The target was the response regulator receiver protein from Spirosoma.

Target sequence: MSKATTRQKRKSNRLPILVIEDNADQWLIIRAVLNQCFPEVEPTWLNHTMQVRSYVDAQMRDNAKLPLLILMDLYLPTRSEGLDLLEFIKTHPTYRKMPVVVLSSSAAHEDMELAYGFSIASYIIKPGSFHDWLNCFYTFRRYWWDTVSLPLRYEA

Starting minibinder sequence: MLSKISDSKQAQIFFNLRHVVVYLYENLGYEKEEAERRLEKLKEFFGEEGLKELIEYLYEIAKK

This is the structural model for those sequences.
Amino acid sequence: MSKATTRQKRKSNRLPILVIEDNADQWLIIRAVLNQCFPEVEPTWLNHTMQVRSYVDAQMRDNAKLPLLILMDLYLPTRSEGLDLLEFIKTHPTYRKMPVVVLSSSAAHEDMELAYGFSIASYIIKPGSFHDWLNCFYTFRRYWWDTVSLPLRYEA
Amino acid sequence: MLSKISDSKQAQIFFNLRHVVVYLYENLGYEKEEAERRLEKLKEFFGEEGLKELIEYLYEIAKK
Repeated sequence: MSKATTRQKRKSNRLPILVIEDNADQWLIIRAVLNQCFPEVEPTWLNHTMQVRSYVDAQMRDNAKLPLLILMDLYLPTRSEGLDLLEFIKTHPTYRKMPVVVLSSSAAHEDMELAYGFSIASYIIKPGSFHDWLNCFYTFRRYWWDTVSLPLRYEA
Repeated sequence: MLSKISDSKQAQIFFNLRHVVVYLYENLGYEKEEAERRLEKLKEFFGEEGLKELIEYLYEIAKK
């Protein structure tokens, strides 16, 4: 009886993003902070690289709406697998256009160099406290929604 | 919304907090024991107050 107002309105207006993260603990953190800090997006969670490849194929077959961006871990669960997925995305005829933001626990210089070698949009180091996760994702929203997303909001 | 949790056993109703998070892990396919181990790791990582904040936001998601 009281559910009609929630089901349809919110979901039809949210912009898709992909969240590629093999660790469920991290997904729950990301889900929580996105829901609070960036409610305009609807995240789709993909938890291993073969699932991502299958998802992309299905999206192309179905002519589905493209995501605003891809948020991905570099270790999926290994770095080799993460870099292979980056290569897949960046050589894909359609998905190469999507901004990729790496969200990783690693602050290693080599990891950042390798990721930026694939022309990612940014590299974010996973914060150490929940408060810092919130601050990180408010900043993330400010950039992607307030500064960069204007054409995406109006192009649709 | 954070200040309320630290002193009330009524938070138990709202915050069978472990059970909300365990429920979310179970929906992702984890057994209850593994979900509890993961929850303890989150507590170690964020501390007790940080975990409480995380769980409150996850509870809002779980209500939907």

All structures and binding effects were predictions, obtained by assessing computer-modelled interfaces, and none was measured.

Lys41Arg, in helix 2 of the binder, was predicted to improve binding. The starting design could not be placed reliably on the target, whereas this variant adopted a defined position in which Arg41 formed a salt bridge with target Asp25. Both side chains are positive, so the gain may reflect the broad guanidinium group of arginine, which pairs well with a carboxylate. The variant became the working design.

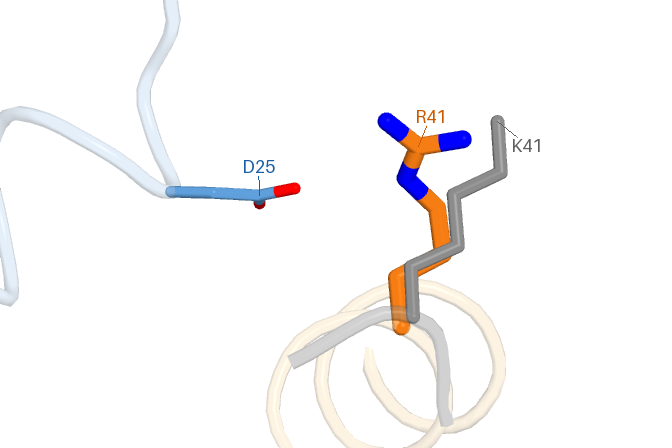
Lys41Arg beside target Asp25, with the old side chain in gray, the new one in orange and the target residue in blue. Throughout, dashed lines are the polar contacts of just the one model drawn; the text counts only contacts that most of the models share.

Tyr30Trp, in the loop after helix 1, made predicted binding much weaker and was not kept. Tyr30 had rested against target Ala24, but with tryptophan the model no longer settled on a binding arrangement. The larger indole ring may have fitted poorly against this small side chain and its neighboring backbone.

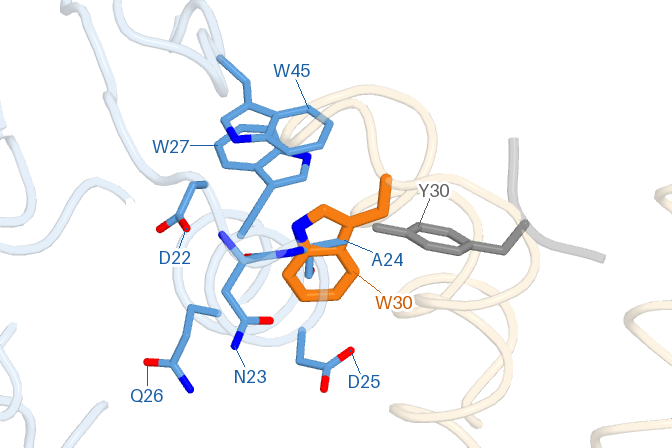
Tyr30Trp overlaid on the earlier pose, near target Asn23, Ala24, Asp25, Trp27 and Trp45.

The helix 3 variant Leu54Ile was a far poorer predicted binder and was dropped. Leu54 had lain against target Ile29 and Phe130, and the variant's placement was uncertain. Isoleucine is just as large and similarly hydrophobic but branches closer to the backbone, suggesting that this nonpolar patch was sensitive to shape.

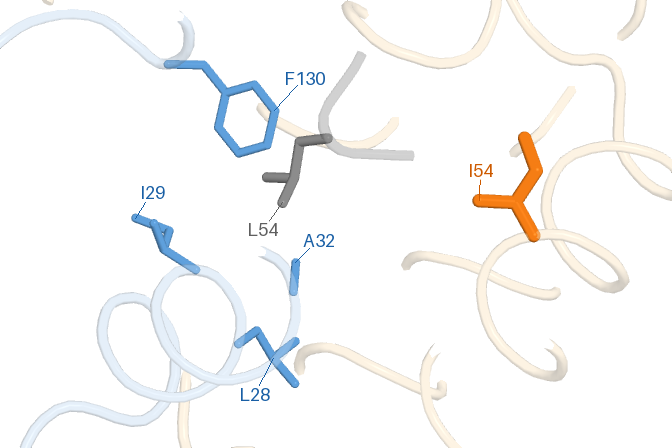
Leu54Ile overlaid on the earlier pose, with target Leu28, Ile29, Ala32 and Phe130.

With Leu58Asn, one turn further along helix 3, the design was much less likely to bind, by the model. Leu58 had made hydrophobic contact with target Leu28 and Ala32, and no reliable complex emerged without it. A polar amide would probably cover these residues poorly and find no side-chain hydrogen bond there. Leucine was retained.

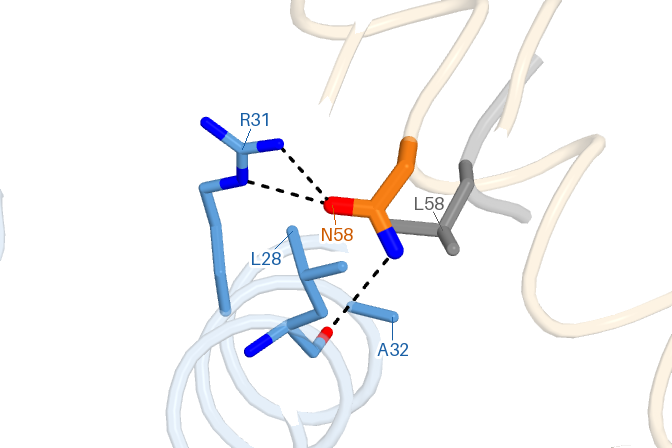
Leu58Asn with target Leu28, Arg31 and Ala32.

Ile61Pro, late in helix 3, was predicted to impair binding severely and was discarded. Ile61 had leaned on target Arg31 and Asn35, while the variant had no dependable position. Proline lacks the backbone hydrogen needed for helical hydrogen bonding, so it may have distorted the helix as well as removing contact surface.

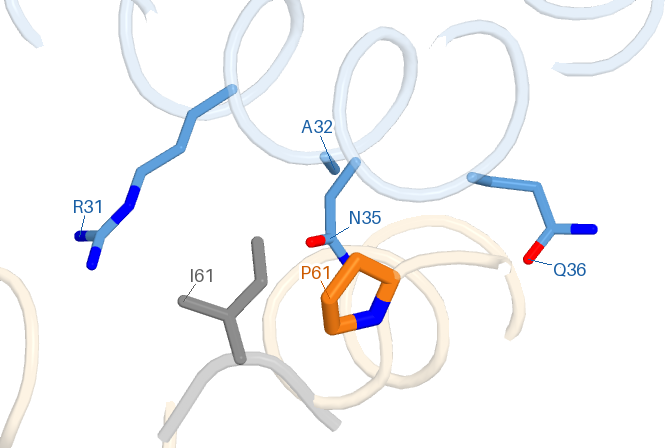
Ile61Pro overlaid on the earlier pose, with target Arg31, Ala32, Asn35 and Gln36.

Asn16Phe in helix 1, Tyr57Ile in helix 3 and Lys64Gln at the C terminus together gave a better predicted binder. Tyr57 had contacted target Gln36, Phe130 and Leu134; the smaller Ile57 kept the first two and exchanged Leu134 for Ala32. Lys64 had hydrogen-bonded to target Asn35 but lay near the positive target Lys11. Neutral Gln64 only grazed Asn35 and removed that pairing of like charges. Binder position 16 made no consistent contact in either form. Better nonpolar fit or reduced repulsion could have contributed, but no mutation was tested alone. All three entered the working design.

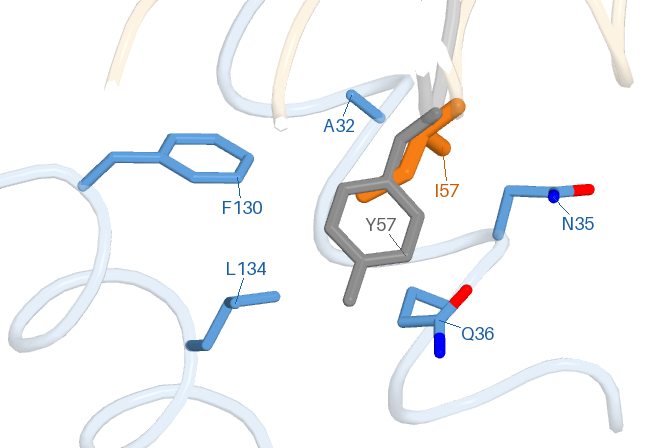
Tyr57Ile with target Ala32, Asn35, Gln36, Phe130 and Leu134.

Combining Tyr25Gln in helix 1, Tyr30Trp in the loop and Glu60Gln in helix 3 was predicted to weaken binding. Tyr25 had covered target Ala24, Asp25 and Leu28 and hydrogen-bonded to Asp25, whereas Gln25 held no lasting contact. Trp30 only brushed target Ala24, and binder position 60 stayed out of contact. Binder Leu28 also lost target Leu28, and binder Phe45 lost target Gly128. Removing the ring and hydroxyl of Tyr25 was a plausible cause, though inseparable from the other mutations. None was carried forward.

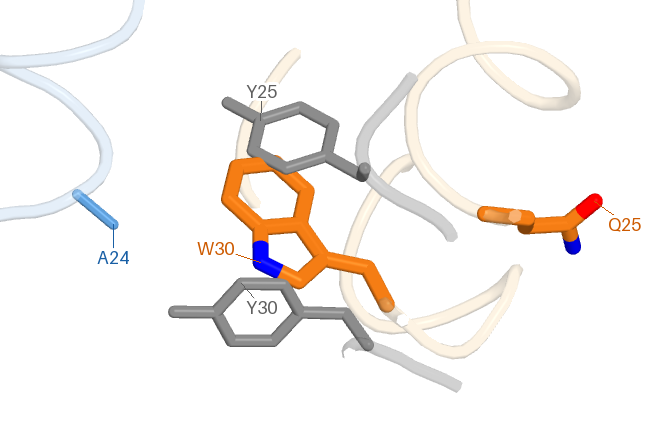
Tyr25Gln and Tyr30Trp near target Ala24, with the old binder overlaid on the new pose.

Predicted binding was far weaker after Leu28Tyr in helix 1. Binder Leu28 had nestled against target Trp27, Leu28 and Trp45, and the variant could not be positioned with confidence. This hydrophobic patch may have suited a compact aliphatic side chain better than a long ring with a polar tip. The working design was unchanged.

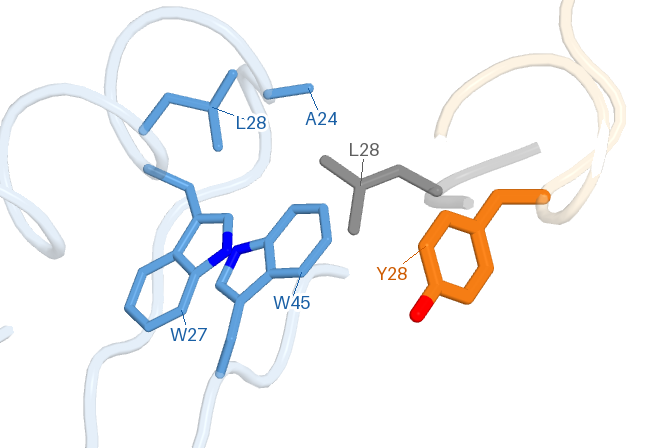
Binder Leu28Tyr overlaid on the earlier pose, with target Ala24, Trp27, Leu28 and Trp45.

Lys4Asp and Tyr23Trp, both in helix 1, made the design more likely to bind, by the model. Neither position touched the target consistently before or after, so the contacts did not explain the gain or show whether the charge reversal or the larger ring mattered. Both mutations were kept.

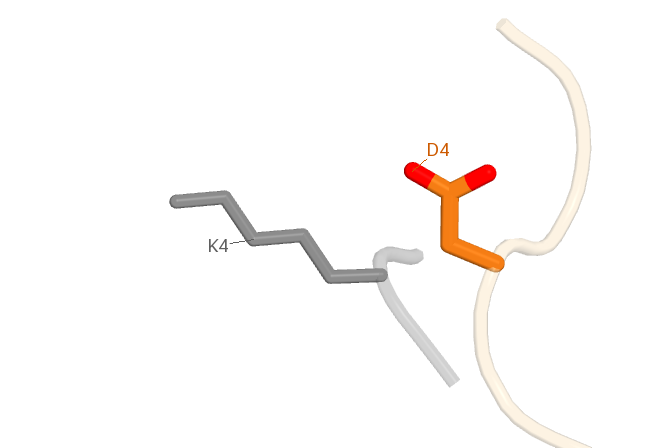
Lys4Asp, with the old binder overlaid on the new pose and no target residue close enough to draw.

Phe45Leu, in helix 2, was predicted to strengthen binding and joined the working design. Phe45 had sat against target Gly128, while Leu45 made only light contact with target Gln26, Ile29 and Gly128. Because glycine offers little but backbone, a smaller, more flexible side chain may have been easier to accommodate there, even without close packing of its own.

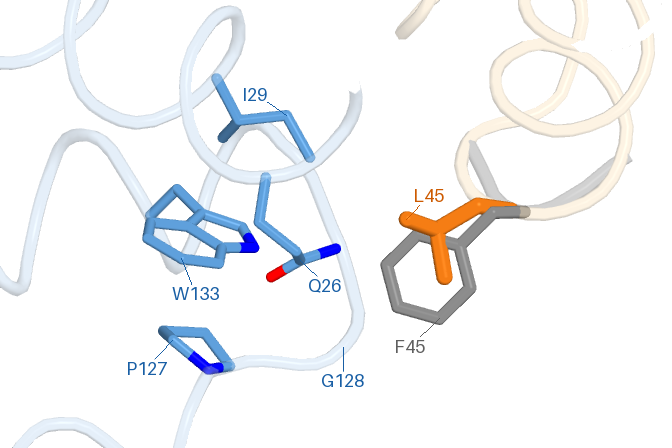
Phe45Leu with target Gln26, Ile29, Pro127, Gly128 and Trp133.

Arg38Phe, in the same helix, produced a much poorer predicted binder and was rejected. Arg38 had both lain against target Asp25 and formed a salt bridge with it. Phe38 still touched Asp25 and also reached target Leu28, but offered no charge. The added nonpolar contact apparently could not make up for the lost ion pair.

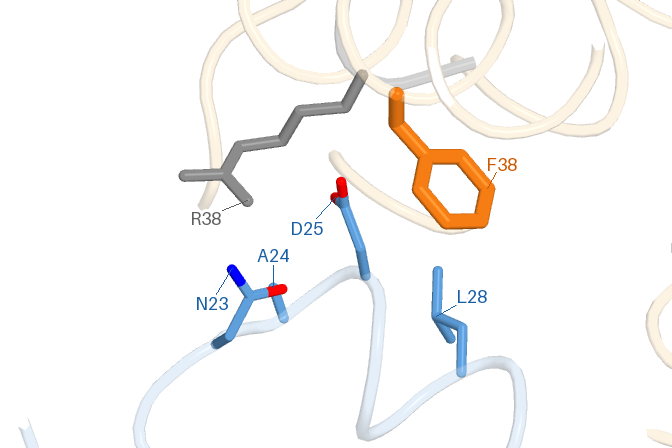
Arg38Phe with target Asn23, Ala24, Asp25 and Leu28.

With Ile55Ala in helix 3, predicted binding was stronger, and the mutation was carried forward. Neither residue had a persistent target contact, leaving the result unexplained at the interface. Alanine favors helices more than isoleucine does, so an effect within the binder was possible.

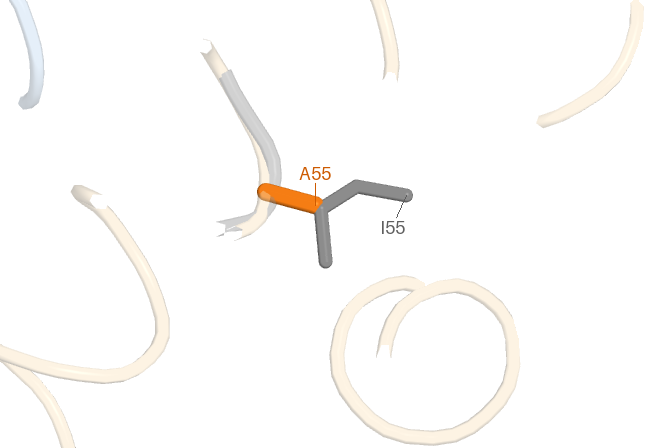
Ile55Ala, with no target residue near enough to be shown.

Arg38Phe, made in this updated working design, was predicted to weaken binding greatly. Here Arg38 had hydrogen-bonded to target Asn23 in addition to its packing and salt bridge with target Asp25. A phenyl ring can supply neither polar interaction, which probably explained why the model found no convincing complex. Arginine stayed.

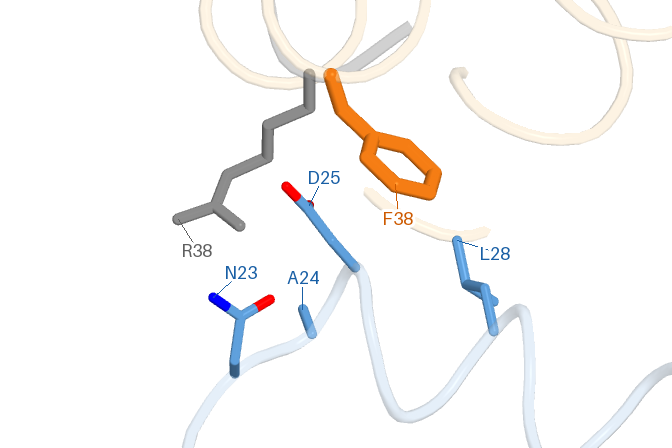
Arg38Phe in the Ala55 design, near target Asn23, Ala24, Asp25 and Leu28.

The loop mutation Tyr30Trp, retested alone, left the design far less likely to bind, by the model, and was not adopted. This time Trp30 met target Ala24 as tyrosine had, and binder Phe46 gained contact with target Gly128. These contacts did not account for the decline, although every variant containing Trp30 had fared worse than its parent.

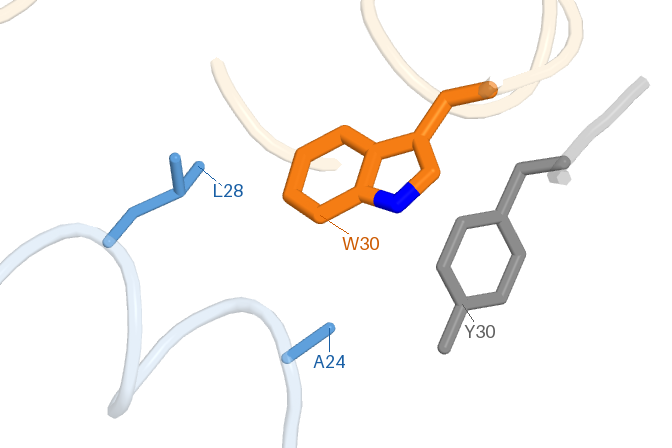
Tyr30Trp with target Ala24 and Leu28.

Ile61Glu, in helix 3, was predicted to impair binding. Glu61 preserved the contacts with target Arg31 and Asn35 and added a salt bridge to Arg31, while binder Leu58 shifted from target Leu28 to Arg31. The ion pair may not have repaid the cost of partly burying a charge and disturbing nearby hydrophobic packing. The working design kept isoleucine.

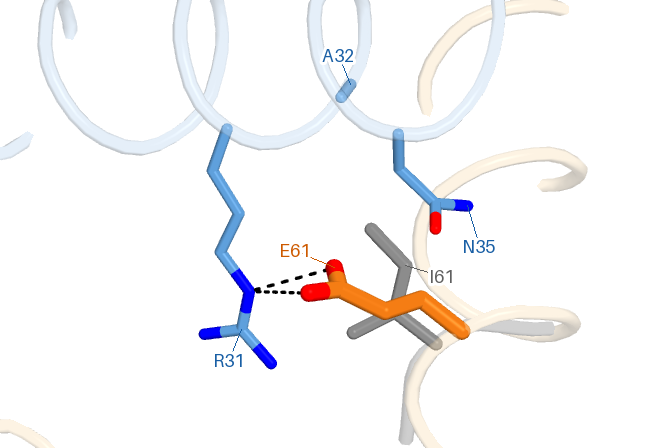
Ile61Glu with target Arg31, Ala32 and Asn35.

A variant pairing Asn27Glu in helix 1 with Arg38Phe in helix 2 was a far poorer predicted binder and was set aside. Binder position 27 had no stable contact with either side chain. Phe38 lay against target Ala24 in place of arginine's interactions with target Asn23 and Asp25. Binder Leu42 gained contact with Asp25, but binder Tyr25 lost its hydrogen bond to it. Together with the earlier Arg38Phe variants, this pointed to the loss of polar partners for Asp25 as the likely cause.

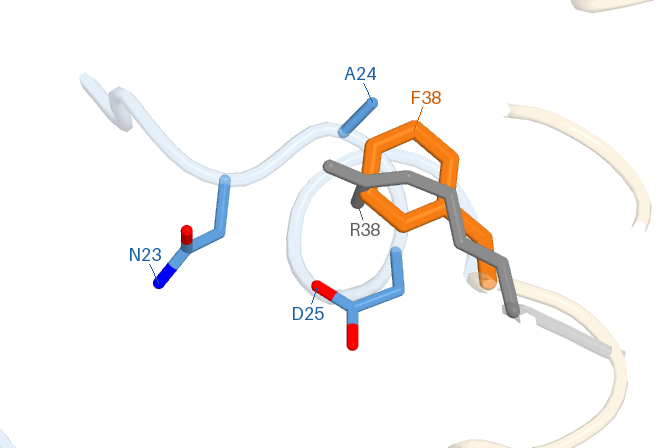
Arg38Phe with target Asn23, Ala24 and Asp25.

Asn27Glu alone left predicted binding essentially unchanged and was not retained. Neither the amide nor the carboxylate engaged the target steadily. This supported the inference that Arg38Phe had driven the decline in the paired variant.

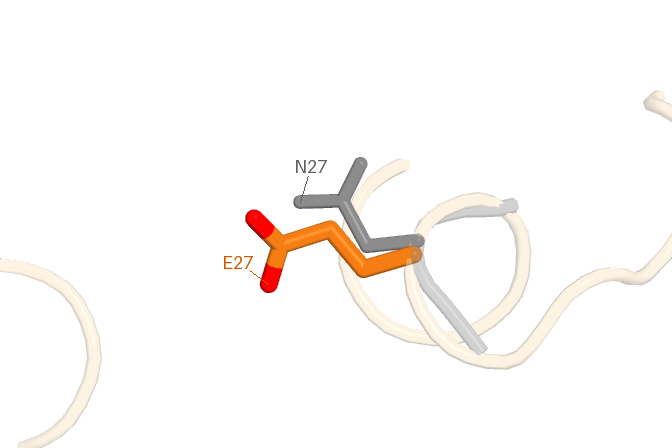
Asn27Glu, with no target residue within drawing range.

Leu28Tyr, retested in helix 1 of the current working design, gave much weaker predicted binding and was not kept. Binder Leu28 had contacted target Trp45, and Tyr28 reached both Trp45 and target Asn47. Binder Val20 gained contact with target Leu28, but binder Tyr25 lost it, binder Tyr30 left target Ala24, and the salt bridge from binder Arg41 to target Asp25 disappeared. The bulkier ring appeared to gain local contact by displacing more useful interactions.

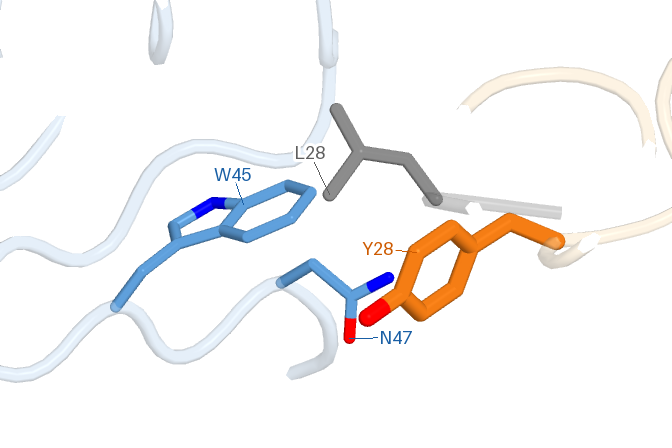
Leu28Tyr with target Trp45 and Asn47, the old binder overlaid on the new pose.

The best design overall was the working design reached with Ile55Ala, a far better predicted binder than the start, with a confidently modelled interface. It carried Lys4Asp, Asn16Phe, Tyr23Trp, Lys41Arg, Phe45Leu, Ile55Ala, Tyr57Ile and Lys64Gln.

Final sequence: MLSDISDSKQAQIFFFLRHVVVWLYENLGYEKEEAERRLERLKELFGEEGLKELAEILYEIAKQ

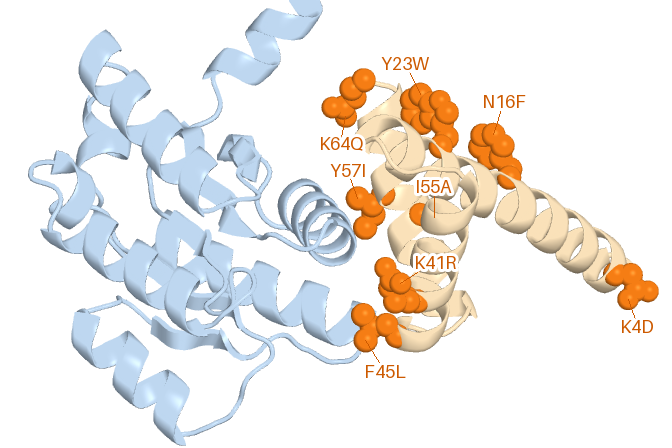
The final complex, with the target in pale blue, the binder in pale orange and side chains that differ from the start as orange spheres.

Overall, the predictions favored a binder that surrounded target Asp25 with polar partners: arginines at binder positions 38 and 41 for salt bridges, and Tyr25 for packing and a hydrogen bond. Beside this cluster, binder Leu28 against target Trp45 and binder Tyr30 against target Ala24 were preferred to the larger residues tried.

The remaining interface was largely hydrophobic. Binder Leu42, Phe46 and Leu54 gathered around target Ile29, with Phe46 extending to target Ser129, Phe130 and Trp133. Binder Glu53, Leu54 and Ile57 also met target Phe130, while binder Ile57, Leu58 and Ile61 followed the target helix from Leu28 to Gln36. The model favored leucine at binder positions 45, 54 and 58 and isoleucine at 61. Ile57 and a neutral residue 64 were supported only as part of a combination, and positions 42, 46 and 53 were never varied. The predictions argued against phenylalanine at binder position 38, extra bulk at 28 or 30, branching near the backbone at 54, a polar side chain at 58, and proline or glutamate at 61, even where the substitution added a contact or a salt bridge.